Target, the beta-lactamase hydrolase-like protein phosphatase-like domain-containing protein from Gammaproteobacteria: MKMWMALLVVLVAPLSWGANEMFAENRYVGGQPSAADLQRLAASGVRHVINLRPAAEQAGYDESAAVTAEGMQYHNLPVAGAADISFANAQALDALLADIGDEPVLLHCASGNRVGALMALRAAMQGQDDESAIAEGRRWGMTRLEPVVRQRLQEQDCLIAMKSPC

Starting nanobody, numbered sequentially along its chain: EVQLQASGGGFVQPGGSLRLSCAASGAPFGKIAIGWFRQAPGKEREFVSAIRTDPSGKHYYADSVKGRFTISRDNSKNTVYLQMNSLRAEDTATYYCAWQVLLPSNTIELYWGQGTQVTVSS

Folding the sequences together gives this model.
Amino acid sequence: MKMWMALLVVLVAPLSWGANEMFAENRYVGGQPSAADLQRLAASGVRHVINLRPAAEQAGYDESAAVTAEGMQYHNLPVAGAADISFANAQALDALLADIGDEPVLLHCASGNRVGALMALRAAMQGQDDESAIAEGRRWGMTRLEPVVRQRLQEQDCLIAMKSPC
Amino acid sequence: EVQLQASGGGFVQPGGSLRLSCAASGAPFGKIAIGWFRQAPGKEREFVSAIRTDPSGKHYYADSVKGRFTISRDNSKNTVYLQMNSLRAEDTATYYCAWQVLLPSNTIELYWGQGTQVTVSS
């Protein structure tokens, strides 16, 4: 009787992007999934997992094995810290997404922050101005890495214009 | 093989216009922009303008040419143009185009082409 109202309230109210919730058409974003989360994602039709965490940043289980056991494809694009928030890595992420096409994919790191940062740089590469690129990164989960992204945008412009110092 | 060919130079009176072309082939890995540079006799090469190679097509100009020079690219993306208007004697130089390549160190490396002479004189 009231189930459709409760479902509406639950679906409308996620202010924190937890692991495993659909973010956009065929795109899921969040922090580190559990093995149980991966099972649910596979059952929901997810076919790919892109993990930005380096191997040294252990998840407490063998994620590659868990992903492949569910019939999904595992991709690792290691992004350890600020130095790896780069246009080169944004381009690598874009190429992975292009290869995946419209197939459902989870993008994750520890909290989603690194995913958002690379998505901001990707948006800039696709022709968005700096503030639009930042807004896109925030939408994808960027938080503490926003100053790093702003620095990368400014450094690239500075370098191309041959200014000194950058 | 990476090759850049600057052309369109010539002799022009002050206040005149020229359009330079940069034909680029064999794009280097990691390319991010094509830039125009110039070198007057006895001086160092200096930056003039650049245009990004990604879909943004973002433009950059040295302060000395802003408002007088316009950079653009062909839809084929293999040729970049520099429209130089309101030319002055101090614009006299050999003009070069270069690939600007982003290295893993997050620095820019330049791949130079042959230059074209621009002479602005009465």

All structures and effects on binding here are computed predictions, not measurements.

## Design 1

Is the G30N+K31H+S105P variant a poorer binder than its parent, the starting nanobody?

Result: No, it is predicted to bind better. In CDR1, N30 now brushes target Q91, while H31 and P105 have no lasting partner. Nearby, binder P104 gains target A88, and binder D54 loses target M125. No single substitution can be credited, and all three carry forward as the new parent.

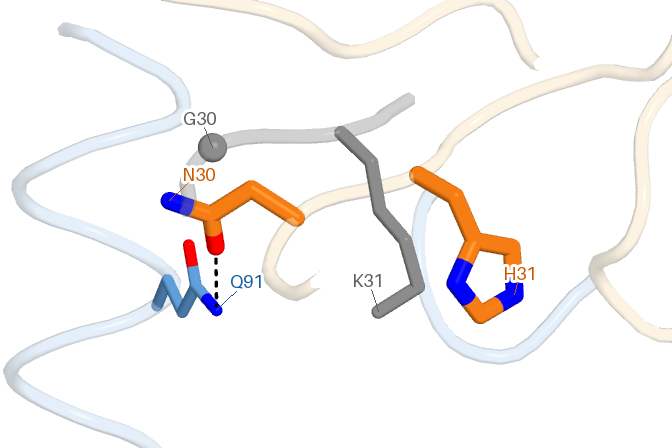
G30N+K31H near target Q91, with old side chains gray, new ones orange and target residues blue. Only one of the repeated predictions is pictured each time, with dashes for its possible hydrogen bonds; the text counts only contacts that most of the models share.

## Design 2

Does K58Q+Q100L+P104M hurt binding?

Result: Yes, predicted binding suffers badly. K58Q removes a salt bridge to target D157, and P104M gives up target A88. L100 still lies against target I160 but cannot hydrogen bond to its backbone as glutamine does. Any of these losses could contribute.

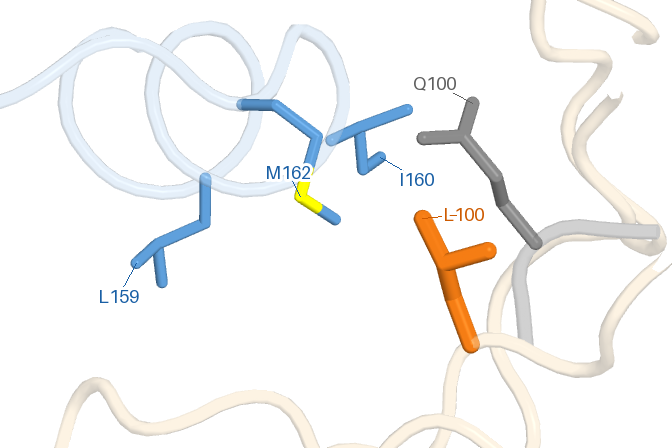
Q100L beside target L159, I160 and M162.

## Design 3

Is P55L worth making?

Result: Not for binding; essentially no change is expected. In CDR2, proline rests against target G127, whereas leucine only grazes target Q126 and G127, apparently gaining nothing from its size. The parent stays.

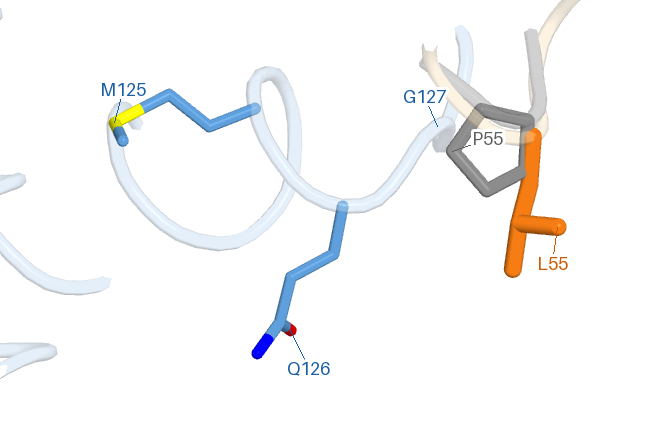
P55L beside target M125, Q126 and G127.

## Design 4

Does binding survive I32F intact?

Result: No, it is predicted to weaken sharply. Binder I32 fits against target Q156 and I160, and the variant cannot be placed reliably. The rigid aromatic ring may be too bulky here.

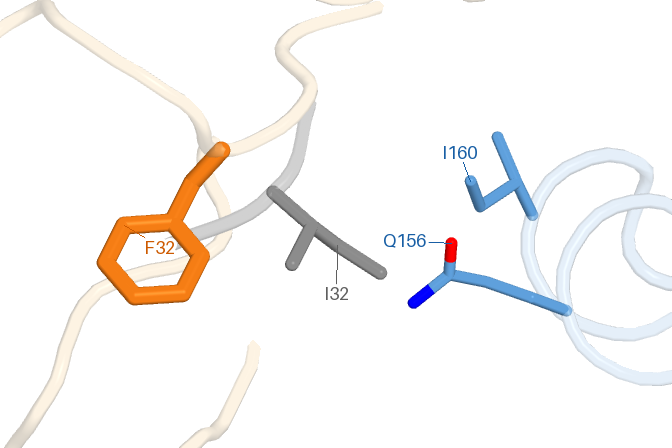
I32F overlaid on the parent's pose, with target Q156 and I160.

## Design 5

How does predicted affinity change with L102E?

Result: It rises. This CDR3 position keeps its contact with target F87 and adds hydrogen bonds to the backbone of F87 and A88. Exposed amide groups at a helix's start plausibly suit a carboxylate. The binder also shifts, bringing its D54 and S56 to target M125. This becomes the parent.

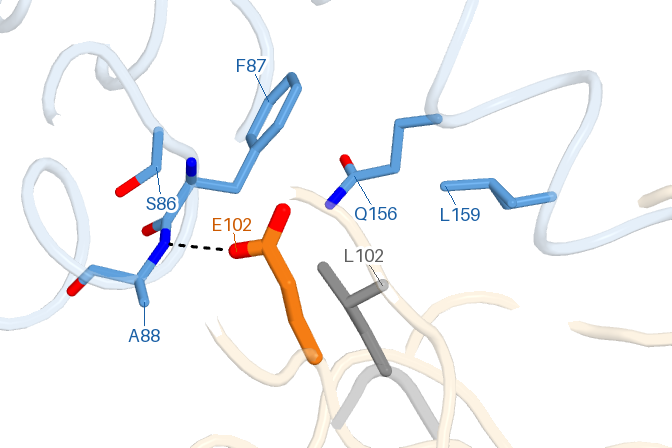
L102E with target S86, F87 and A88.

## Design 6

In what direction, if any, would D54N move binding?

Result: Steeply downward, by prediction. Binder D54 leans on target M125, while the variant has no dependable placement. Asparagine is nearly the same size, so the lost charge may matter, though that contact does not explain why.

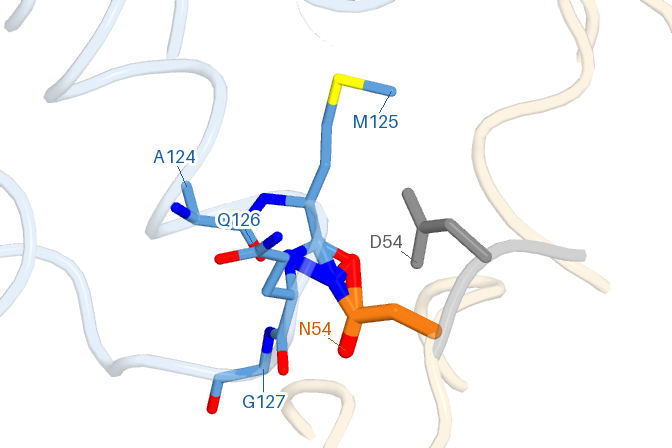
D54N beside target A124 through G127.

## Design 7

Is the D54Q+P55V+S56K variant a poorer binder than the parent?

Result: Yes, it is predicted to be poorer. CDR2 loses its packing against target M125 and Q126 and the backbone hydrogen bond from binder S56 to target M125. Only glancing contacts with target G127 and Q128 replace them. A new bond from binder E102 to target Q156 apparently cannot compensate.

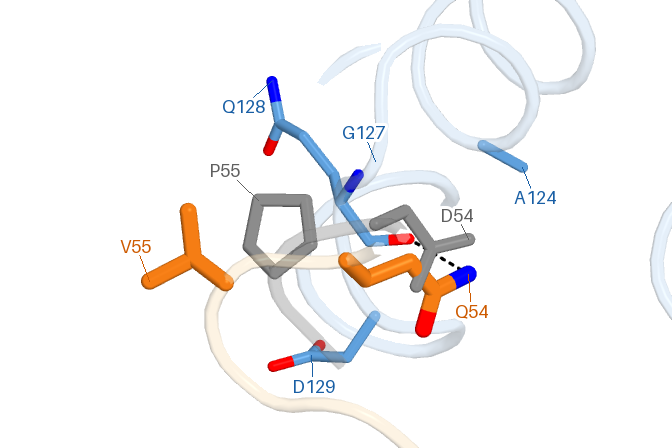
D54Q+P55V near target G127 and Q128, with the parent overlaid on the new pose.

## Design 8

Does P55S hurt binding?

Result: Yes, modelled binding drops greatly. Binder P55 sits against target Q126 in this parent, and serine leaves the binding position uncertain. Since leucine is tolerated in design 3, the trouble may be serine's small size rather than a strict need for proline.

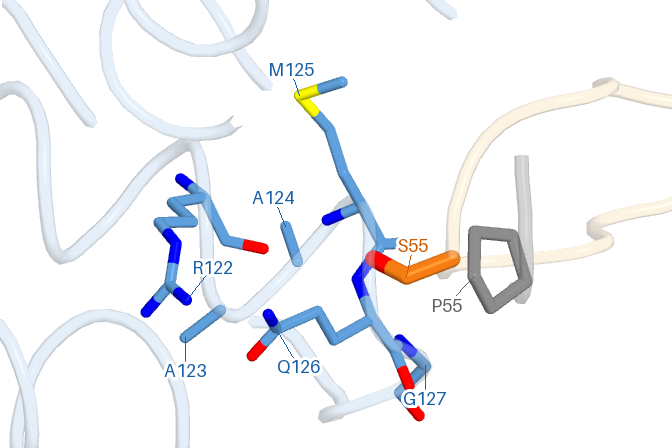
P55S overlaid on the parent's pose, with target R122 through G127.

## Design 9

Is N30S+P55L+S56M worth making?

Result: Probably not; a large fall in binding is predicted. The parent's N30, P55 and S56 meet target A88, Q126 and M125, respectively. The variant yields no trustworthy arrangement, so the contacts cannot single out a cause.

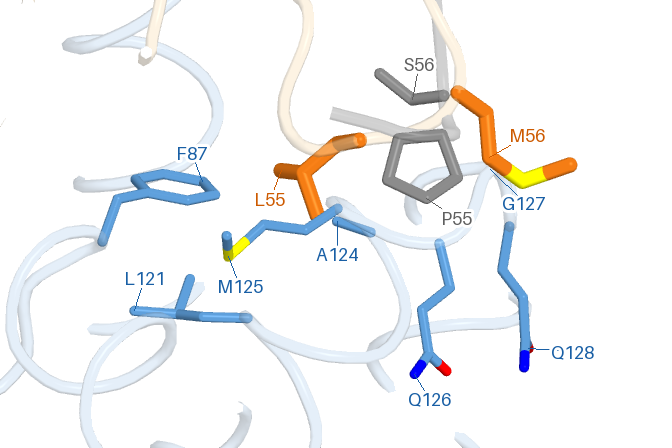
P55L+S56M overlaid on the parent's pose, with target M125, Q126 and G127.

## Design 10

Does binding survive R52Y+S56T+I108R intact?

Result: No, it is predicted to weaken severely. The parent's R52, S56 and I108 meet target I160, M125 and L159, respectively, and the variant's placement is unresolved. A charge beside nonpolar L159 could be costly, but that substitution is not tested alone.

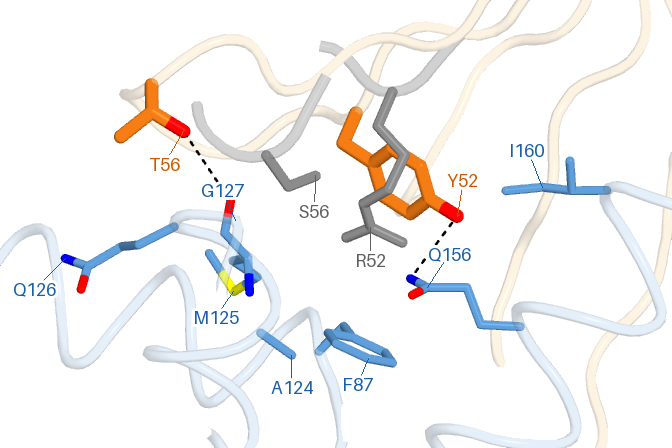
R52Y+S56T with target F87, M125 and I160.

## Design 11

How does predicted affinity change with P55R+S56Y+L110I?

Result: It rises. R55 trades target Q126 for a salt bridge to target D94, despite the target's positive R122 nearby. Y56 gives up serine's backbone bond but lies across target D94, M125 and Q126, hydrogen bonding to D94 and Q126. I110 sits more firmly against target M162, and binder H31 and T53 gain bonds to target Q91. Together these gains seem to outweigh some lost packing at target I160 and A161. This becomes the parent.

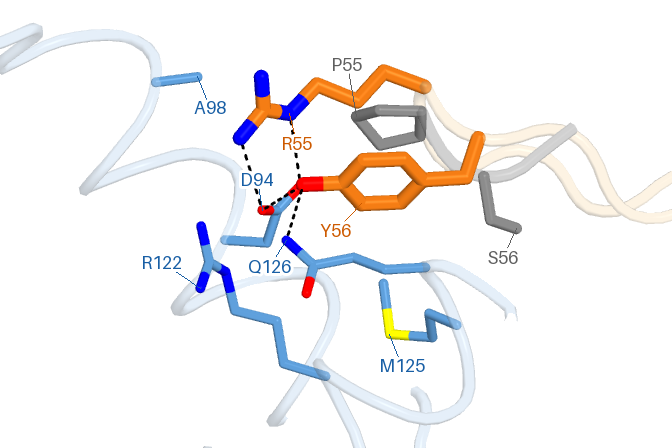
P55R+S56Y with target D94, R122, M125 and Q126, the parent overlaid on the new pose.

## Design 12

In what direction, if any, would T53R+D54R+N106D move binding?

Result: Far downward, by prediction. The binder shifts and all three positions disengage, losing hydrogen bonds to target Q91 and E155 and packing against target M125. Repulsion may contribute, among three consecutive binder arginines or between D106 and target E155.

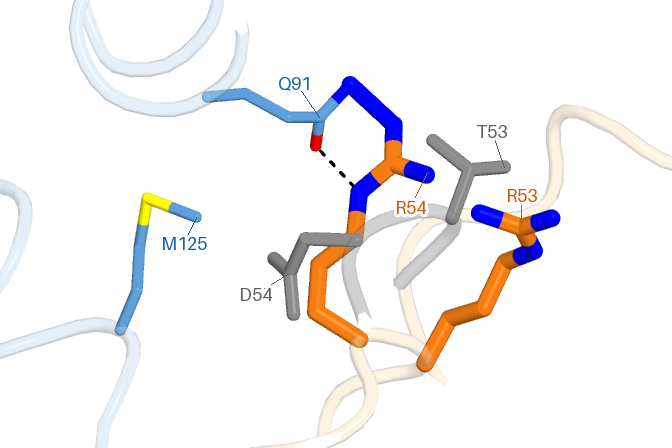
T53R+D54R near target Q91 and M125.

## Design 13

Is the E102F variant a poorer binder than the parent?

Result: Yes, it is predicted to be much poorer. Glutamate contacts target S86, F87 and A88, while phenylalanine keeps only S86. The ring cannot replace the hydrogen bonds to the target backbone, which supports their importance.

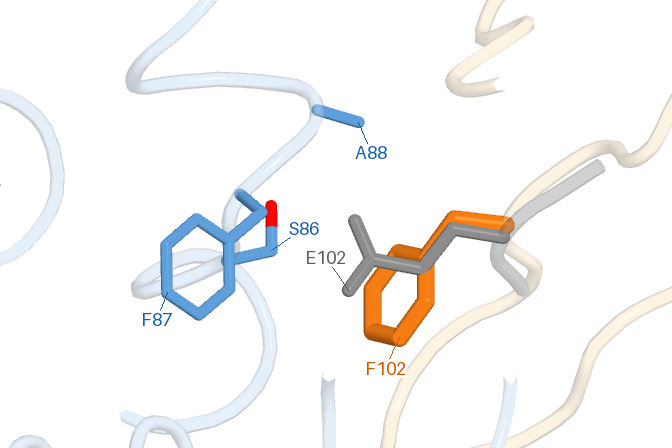
E102F beside target S86, F87 and A88.

## Design 14

Does I32V+R55G+G57S hurt binding?

Result: Yes, the predicted loss is large. G55 has no side chain to pair with target D94, and the shorter V32 loses target A88 and scarcely reaches target I160. The binder moves, with S57 only skimming target G127. Either shortened side chain could be responsible.

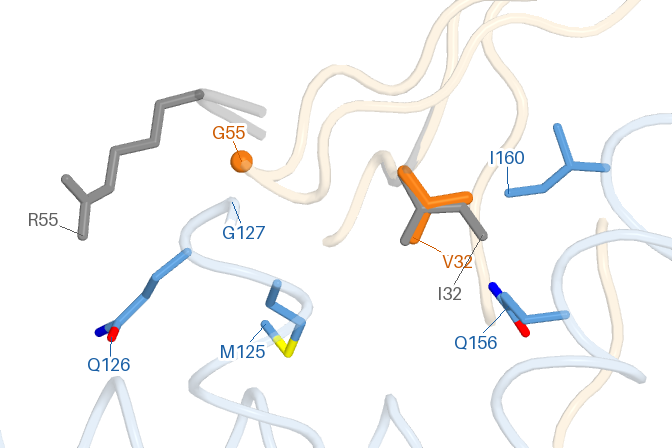
I32V+R55G near target M125, G127 and I160, with the parent overlaid on the new pose.

## Design 15

Is D54Y+P105A+I108V worth making?

Result: Probably not; binding is predicted to fall sharply. In a shifted pose, Y54 keeps target M125 and adds a backbone bond to target G127. However, A105 loses target A83 and R152, and V108 exchanges target L159 for M162. A looser CDR3 may be part of the cause.

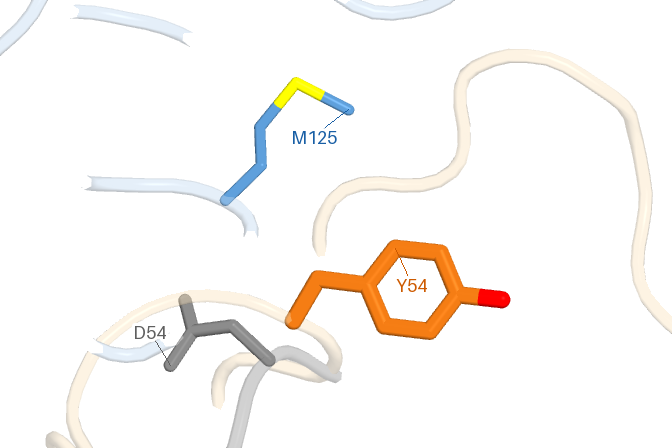
D54Y beside target M125, with the parent overlaid on the new pose.

## Design 16

Does binding survive I32P+P105A+N106Q intact?

Result: No, computed binding is far weaker. In the parent, I32 spans target A88 and I160, P105 meets target A83 and R152, and N106 hydrogen bonds to target E155. No reliable complex emerges for the variant. Adding one proline and removing another may reshape both loops.

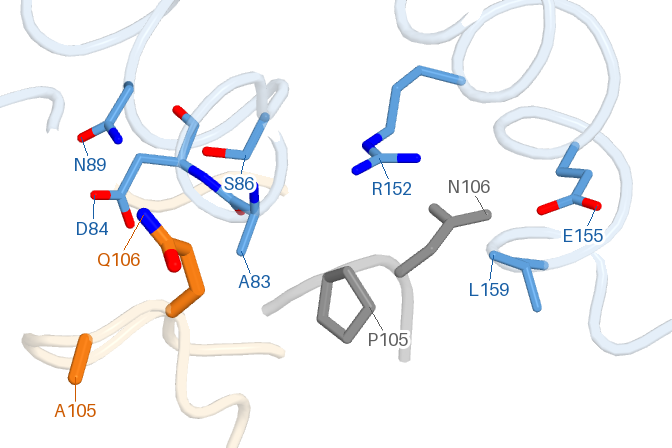
P105A+N106Q overlaid on the parent's pose, with target A83, R152 and E155.

## Design 17

How does predicted affinity change with N30L+Y56S+K58R?

Result: It falls steeply. L30 keeps target A88, and R58 pairs with target D130 as well as D157. But S56 loses tyrosine's hold on target D94, M125 and Q126, and the binder shifts. The missing tyrosine is a likely cause, though it is not isolated.

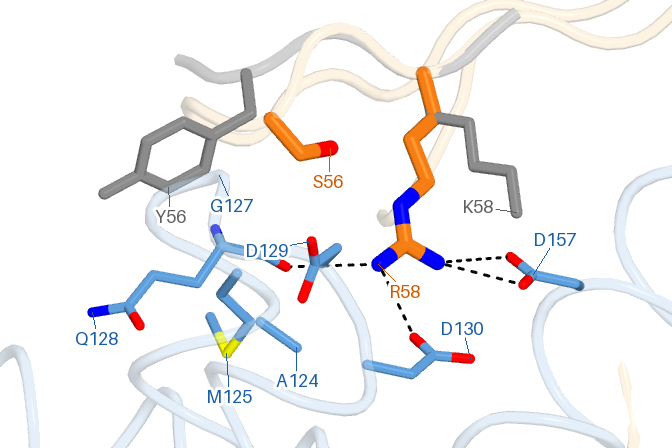
Y56S+K58R with target G127, D130 and D157, the parent overlaid on the new pose.

## Design 18

In what direction, if any, would R55S+Q100F+E102L move binding?

Result: Strongly downward, by prediction. As the binder moves, S55 swaps the salt bridge to target D94 for a hydrogen bond to target D129. F100 and L102 rest against target I160 and F87, respectively, but neither side chain can bond to their backbones. Nonpolar contact seems a poor replacement.

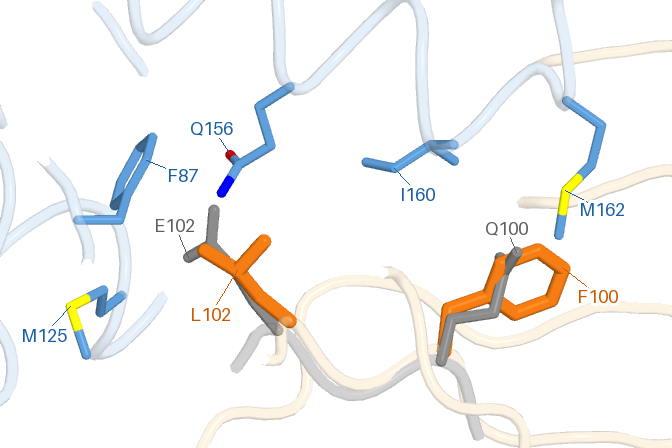
Q100F+E102L with target F87, I160 and M162, the parent overlaid on the new pose.

## What the predictions favor

Design 11 is the best overall, carrying G30N+K31H+P55R+S56Y+L102E+S105P+L110I. Its interface is confidently modelled, and its predicted binding far exceeds the starting nanobody's.

Final sequence: EVQLQASGGGFVQPGGSLRLSCAASGAPFNHIAIGWFRQAPGKEREFVSAIRTDRYGKHYYADSVKGRFTISRDNSKNTVYLQMNSLRAEDTATYYCAWQVELPPNTIEIYWGQGTQVTVSS

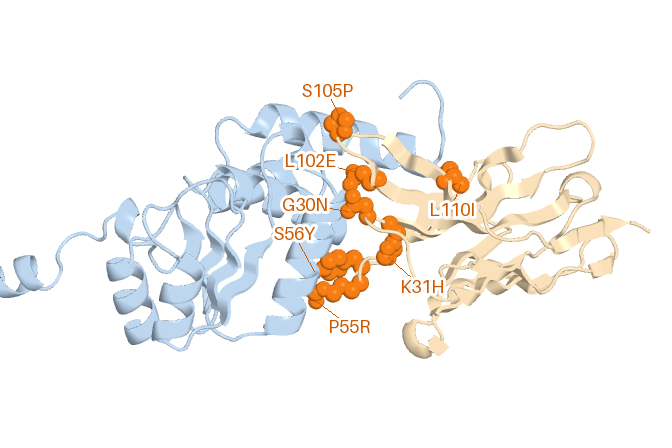
The final complex, with the target pale blue, the binder pale orange and substituted side chains as orange spheres.

The clearest preference is for glutamate at binder position 102, where it bonds to the backbone of target F87 and A88 and outperforms leucine and phenylalanine. Single substitutions also favor the binder's I32 over phenylalanine and D54 over asparagine.

Evidence from combined substitutions is less certain. It favors a long, positive side chain at binder position 55 and a hydrogen-bonding aromatic at 56, both facing target D94. It also supports keeping binder K58, Q100, P105 and N106 opposite target D157, I160, R152 and E155, respectively. The target's nonpolar L159 to M162 stretch is covered by the binder's aromatic F37, F47 and Y60, none of them varied, and its aliphatic I108 and I110.

The predictions argue against very small residues at binder positions 55 and 56, clustered arginines at 53 to 55, and nonpolar replacements for side chains that hydrogen bond to the target backbone.